# Fitting a nanobody to a Streptomyces Ig-like domain

A histidine on a β-strand, approached by several side chains of the binder's CDR2, was the landmark of this site. The target was a bacterial Ig-like domain-containing protein from Streptomyces, possibly just one domain of it, and the binder was a nanobody. None of these nanobodies was made or assayed, so every structure and every effect on binding is a prediction.

Target sequence: MATASITVKANHTSVKARESVTLAGHAKDAKTGTKLVLQHMHNGKWTTLHANTTVKKGGVFKLTEKLRTKGTEHLRVSTSDGKTHSPTVTVKVH

Starting nanobody: EVQLVESGGGLVQAGGSLRLSCVASGINSLGFPMAWYRQPPGNERDWVATIADGDTDYADSVKGRFTVSRDNAKNTLYLQMNSLEPEDTATYYCWDILNKIWGQGTLVTVSS

In silico complex, binder last:
Amino acid sequence: MATASITVKANHTSVKARESVTLAGHAKDAKTGTKLVLQHMHNGKWTTLHANTTVKKGGVFKLTEKLRTKGTEHLRVSTSDGKTHSPTVTVKVH
Amino acid sequence: EVQLVESGGGLVQAGGSLRLSCVASGINSLGFPMAWYRQPPGNERDWVATIADGDTDYADSVKGRFTVSRDNAKNTLYLQMNSLEPEDTATYYCWDILNKIWGQGTLVTVSS
Repeated sequence: MATASITVKANHTSVKARESVTLAGHAKDAKTGTKLVLQHMHNGKWTTLHANTTVKKGGVFKLTEKLRTKGTEHLRVSTSDGKTHSPTVTVKVH
Repeated sequence: EVQLVESGGGLVQAGGSLRLSCVASGINSLGFPMAWYRQPPGNERDWVATIADGDTDYADSVKGRFTVSRDNAKNTLYLQMNSLEPEDTATYYCWDILNKIWGQGTLVTVSS
């Protein structure tokens, strides 16, 4: 079945460069084991980062990423096929 | 420290209702997924329901009978259980995926 929606929240909205942020959320109607990828906004386009996770029983997921570049990061979680994305999460990196 | 405490379990006759509570302390619960699991006697812990930022999902065996909800101001997760069946007998646990913690559990016994 196709993933209907993805919700996500970050445990921190401000971190120092090279510190980790954890994203956790729920992928409605996703099969257990569905791969989700982390994306960020780069030059007006969403670019897939190396971080990924799989959906656990109950639709829940969690991933952790170090944010290396200072500035404002716009992040989202997406299915691998790109058909379903979470809302944008903003993290300030200082 | 982060702590989850379940309550509201007890003995109830089939067809009855119970409302379980899970109070979280030391946790930022605003929008993060939380879940209810249950462990029937002699069996593995099974997923029951998930709530994330108002989005809910249920195991097929409880759909239409159980409702998960949350009061973020009180850091409390609820499970309303209606039309209880003997097969719902289990210790019920809440779970916080962000912090990877479980509560101690509350026992629900449904008599026929």

Numbering runs sequentially along each chain and follows no antibody scheme. Initially, the binder's Thr50, Ala52 and Asp57 lay against that histidine, target His26, while binder Asp55 hydrogen-bonded to it. Phe32 and Pro33 of CDR1, with Ile97 and Leu98 of CDR3, covered more of the target's strands.

## 1. I97F and L98K

This mutant came out far behind the starting design in the prediction. Binder Ile97 had rested on target Val60, Phe61 and Lys62, and binder Leu98 on target Thr22. The mutant could not be placed reliably. A new positive charge near target Lys62 may have been unwelcome, but this pair alone could not show which substitution was responsible.

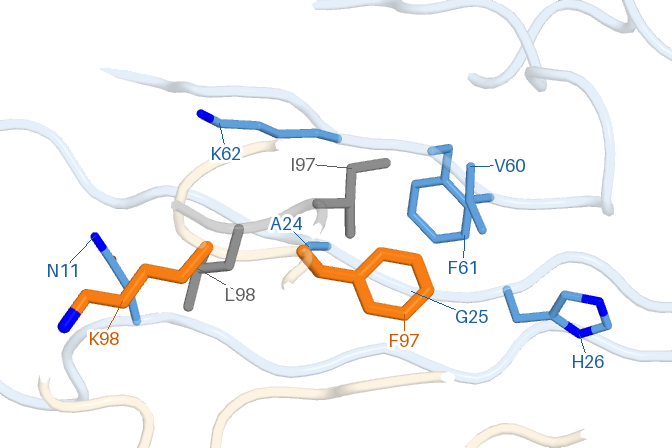
I97F and L98K near target Ala24, Val60, Phe61 and Lys62, with old side chains in gray, new ones in orange and target residues in blue. The close-ups each come from a single predicted structure, whose polar contacts are dashed; the text goes by what most predictions agree on, which may be fewer bonds.

## 2. L98P

L98P was computed to be strongly unfavorable. The binder's leucine had touched target Thr22, whereas the proline mutant found no convincing binding mode. Proline has a shorter reach and restricts the backbone, either of which could have disturbed CDR3.

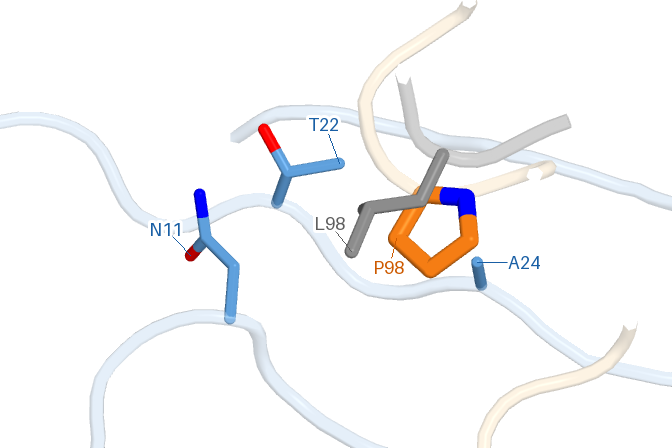
L98P beside target Asn11, Thr22 and Ala24.

## 3. P33T and L98K

Together, P33T and L98K fell far behind the start in the prediction. Binder Pro33 had sat over target Ala24 and Gly25, and binder Leu98 against target Thr22. Both became polar, and no trustworthy complex emerged. Lys98 had now appeared in two poor mutants, though never alone.

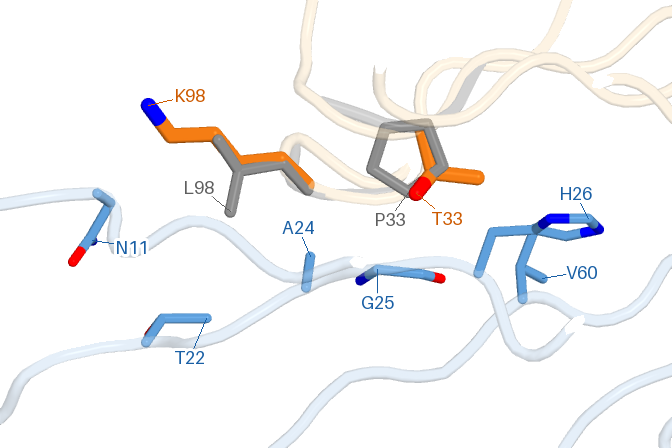
P33T and L98K, laid onto the earlier design's pose, near target Thr22, Ala24 and Gly25.

## 4. F32L

The prediction put F32L behind the starting design. Binder Phe32 had lain along target Lys9, Ala10 and Asn11, but with leucine the nanobody's placement was uncertain. Since leucine is also hydrophobic, the ring's broad, flat shape probably mattered.

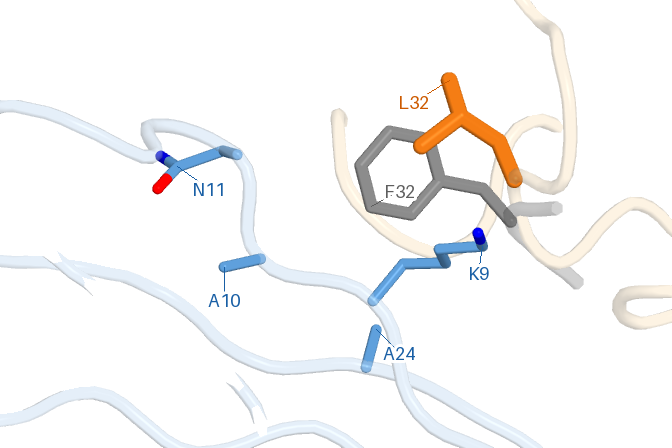
F32L beside target Lys9, Ala10, Asn11 and Ala24.

## 5. F32S and D55Y

Combining F32S with D55Y was computed to be very unfavorable. It removed both the ring covering target Lys9 through Asn11 and the carboxylate that hydrogen-bonded to target His26 and formed a salt bridge with Lys28. The new contacts could not be established, nor the blame divided.

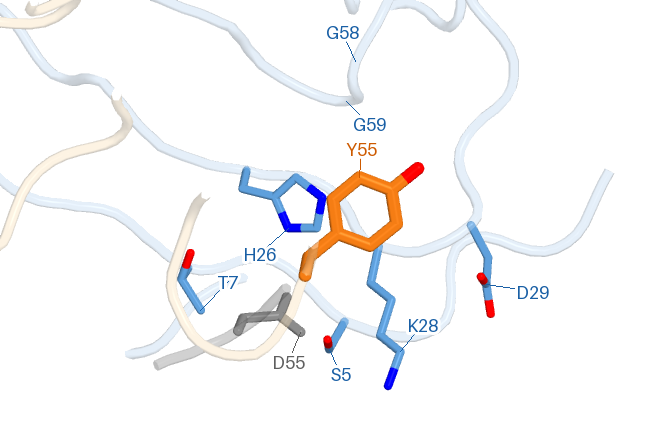
D55Y among target Ser5, Thr7, His26 and Lys28.

## 6. F32Q and A52L

With F32Q and A52L, the nanobody came out behind the start in the prediction. A polar side chain replaced the ring beside target Lys9, and a bulkier one replaced the methyl group against target His26. Either could have hurt, and the modelled complex was too uncertain to say more.

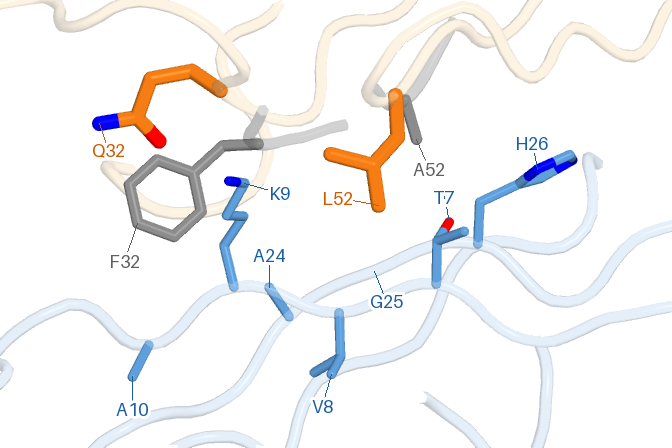
A52L and F32Q near target Thr7, Lys9, Ala10 and His26.

## 7. I97F and L98F

I97F with L98F came out ahead in the prediction and became the best design so far. Binder Phe97 kept the contacts with target Val60, Phe61 and Lys62 and added Lys56. Binder Phe98 extended beyond target Thr22 to Asn11, Ala24 and Lys62, with a backbone hydrogen bond to that lysine. Elsewhere, binder Pro33 reached target Val60, while binder Ala52 eased away from target His26.

The rings probably covered the strands more fully. This mutant differed from the first only in having phenylalanine instead of lysine at position 98, so that choice clearly mattered, although Phe97's own contribution remained unknown.

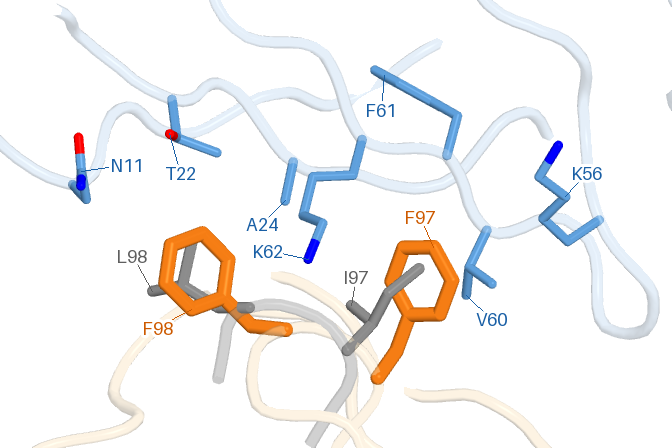
I97F and L98F with target Asn11, Thr22, Ala24, Lys56, Val60, Phe61 and Lys62.

## 8. F32Y and A52T

Adding F32Y and A52T left the nanobody far behind the best design so far in the prediction. Binder Phe32 had contacted target Lys9, Ala10, Asn11 and Ala24, while binder Ala52 only grazed target Thr7 and His26. No dependable arrangement was found for the mutant, so contacts could not explain why such small additions cost so much.

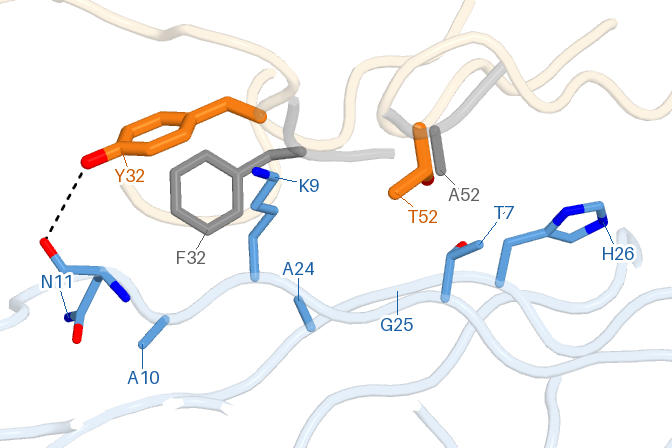
F32Y and A52T near target Thr7, Lys9, Asn11 and His26.

## 9. F97R and F98Y

The pair F97R and F98Y was computed to be highly unfavorable. The binder's phenylalanines had both touched target Lys62, and their replacements left the complex poorly defined. Arginine may have been repelled by target Lys56 and Lys62, although tyrosine's hydroxyl could also have interfered.

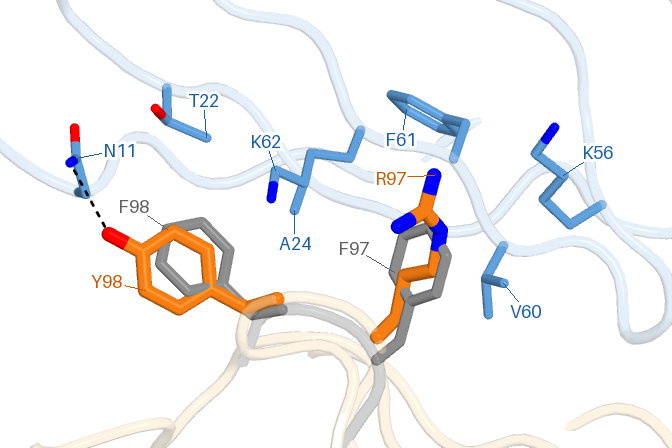
F97R and F98Y near target Thr22, Lys56, Val60 and Lys62.

## 10. P33A

P33A alone dropped far behind in the prediction. The binder's proline had fitted against target Ala24, Gly25 and Val60, and the alanine mutant had no well-defined position on the target. The compact ring presumably suited this nonpolar patch while also stiffening CDR1.

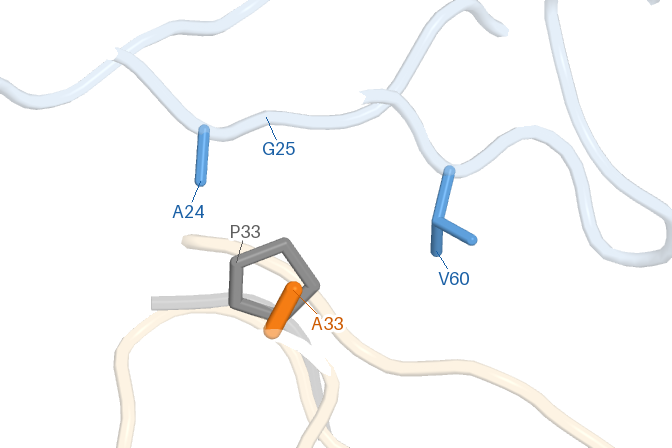
P33A beside target Ala24, Gly25 and Val60.

## 11. D55V

D55V was computed to be strongly favorable and was carried forward. In the preceding best design, binder Asp55 had touched target Thr7 and hydrogen-bonded to His26. Valine kept only the Thr7 contact. Binder Asp53 now met that threonine too, and binder Phe98 lost its backbone hydrogen bond to target Lys62.

These contacts did not readily explain so large a gain. A carboxylate is costly to remove from water, so a nonpolar side chain may have been easier to bury here, even at the price of a hydrogen bond.

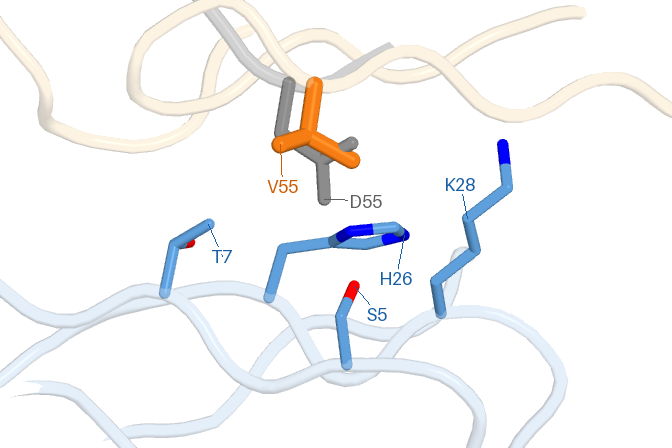
D55V among target Ser5, Thr7, His26 and Lys28.

## 12. F98Q

The prediction placed F98Q far behind the best design so far. Binder Phe98 had spanned target Asn11, Thr22, Ala24 and Lys62, whereas glutamine held no persistent contact. Binder Phe32 also lost target Ala10 and Asn11, suggesting that the CDR3 ring helped seat CDR1.

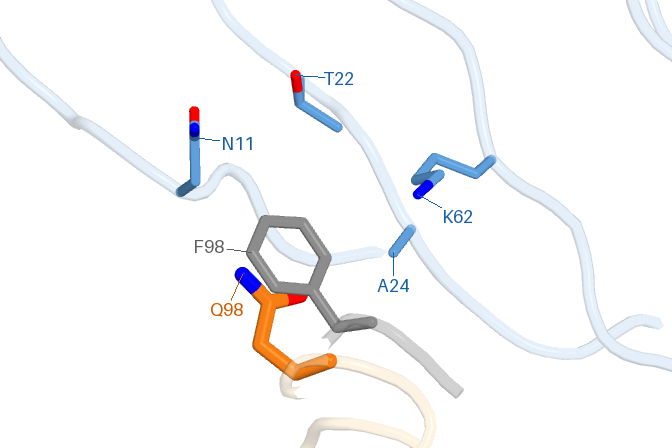
F98Q beside target Asn11, Thr22, Ala24 and Lys62.

## 13. D57N and F98M

Introducing D57N with F98M was computed to be very unfavorable. Binder Asp57 had leaned on and hydrogen-bonded to target His26, close to the like-charged target Asp29. Asparagine removed that charge, yet the mutant could not be positioned with confidence. Losing the ring at binder position 98 was the likelier cause, given F98Q, but the effects were not separated.

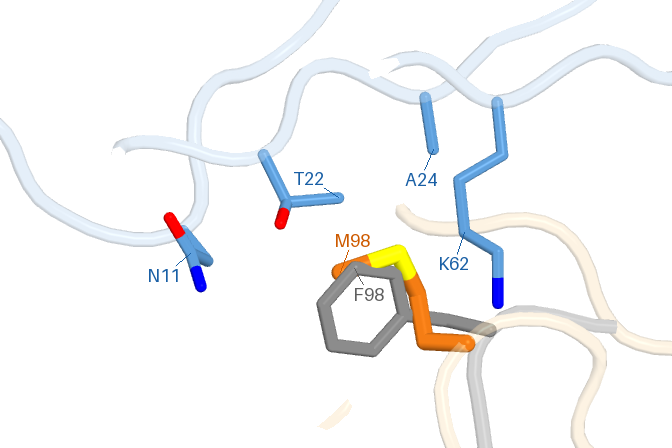
F98M near target Asn11, Thr22, Ala24 and Lys62.

## 14. D57S

D57S moved ahead in the prediction and was kept. Serine gave up the aspartate's packing against target His26 but preserved the hydrogen bond, and the binder no longer held that negative charge near target Asp29. Relieving repulsion while keeping the polar contact was the simplest interpretation. Asparagine might have offered similar relief, but it had been tried only alongside F98M.

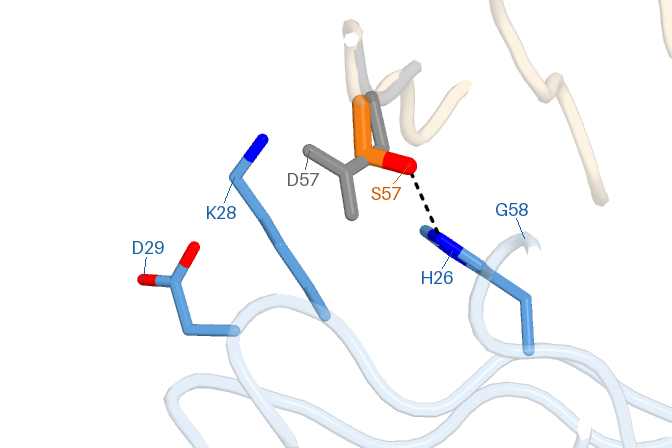
D57S with target His26, Lys28, Asp29 and Gly58.

## 15. F98P

The computed effect of F98P was strongly unfavorable. Of the phenylalanine's packing partners, target Asn11, Thr22, Ala24 and Lys62, proline retained only Ala24. A backbone hydrogen bond to target Lys62 returned, but apparently could not compensate for the lost coverage.

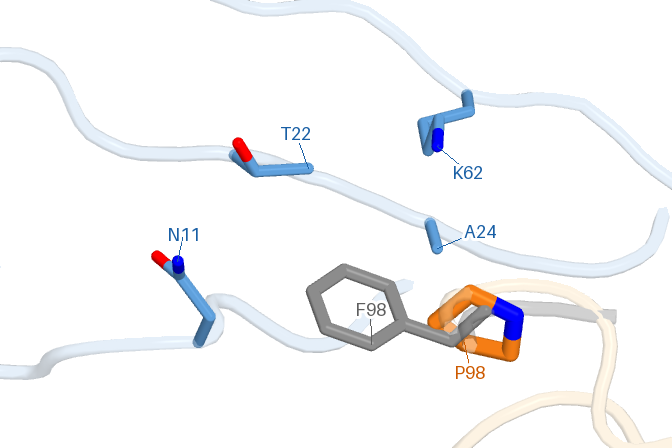
F98P beside target Asn11, Thr22, Ala24 and Lys62.

## 16. A52Q and V55L

A52Q and V55L together came out ahead in the prediction, and both joined the best design so far. Binder Ala52 had rested only on target His26. Glutamine stretched across target Thr7, Gly25 and His26, hydrogen-bonding to Thr7 and to the backbone of Ala24 and His26. Binder Val55 had by now been touching target Thr7 and Lys28; leucine added Ser5 and His26, plus a backbone hydrogen bond to the histidine.

Meanwhile, binder Asp53 lost target Thr7, and binder Phe98 lost target Lys62. The fuller fit around the histidine seemed to outweigh those losses, though neither substitution could be credited alone.

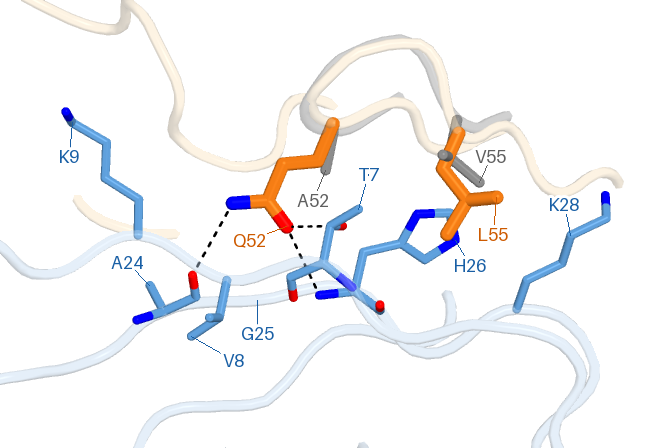
A52Q and V55L with target Thr7, Ala24, Gly25, His26 and Lys28.

## 17. P33L

P33L landed far behind in the prediction. Leucine kept the proline's contacts with target Gly25 and Val60 but lost Ala24, and neighboring binder Phe32 came away from target Ala10, Asn11 and Ala24. With both alanine and leucine faring badly, proline's particular shape probably helped position that aromatic ring.

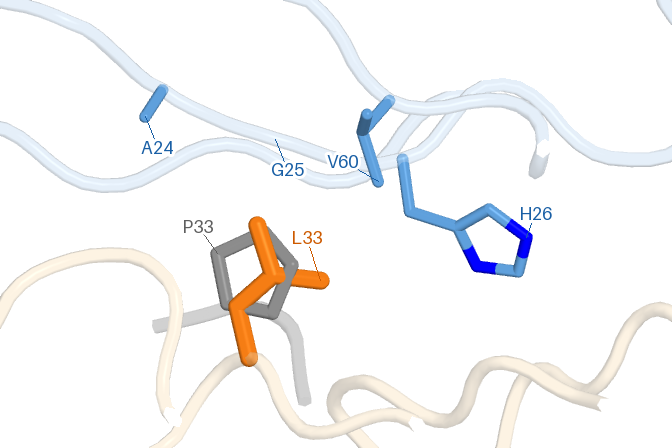
P33L near target Ala24, Gly25, His26 and Val60.

## What this target wants from a binder

The best design overall was mutant 16, which came out far ahead of the start in the prediction and had a confidently modelled interface. Relative to the start, it carried A52Q, D55L, D57S, I97F and L98F.

Final nanobody: EVQLVESGGGLVQAGGSLRLSCVASGINSLGFPMAWYRQPPGNERDWVATIQDGLTSYADSVKGRFTVSRDNAKNTLYLQMNSLEPEDTATYYCWDFFNKIWGQGTLVTVSS

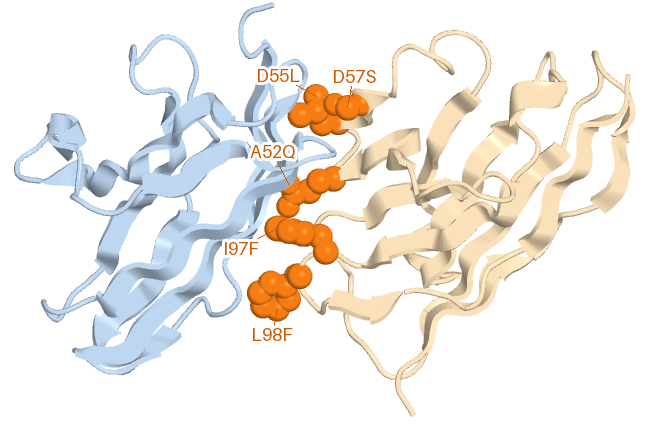
The whole final complex, with the target in pale blue, the binder in pale orange and the side chains that differ from the start as orange spheres.

The predictions favored rings across the target's strands: binder Phe32 over target Lys9 through Asn11, binder Pro33 over target Ala24, Gly25 and Val60, binder Phe97 along target Val60 through Lys62, and binder Phe98 across target Asn11, Thr22 and Ala24. Single substitutions supported the choices at 32, 33 and 98, whereas position 97 was only ever changed together with 98.

Around target His26, they favored neutral binder side chains: a long hydrogen-bonding one at 52, paired with an aliphatic one at 55, and a small hydroxyl-bearing one at 57. Binder Trp47 and Thr50 held the target loop around Gly58, and binder Thr56 made a backbone hydrogen bond to target Lys28, but none was varied. Nor was binder Lys100, which remained near the like-charged target Lys62.

The predictions argued against replacing the binder's Phe32, Pro33 or Phe98, against keeping aspartate at 55 or 57, and, less certainly, against adding positive charge at 97 or 98.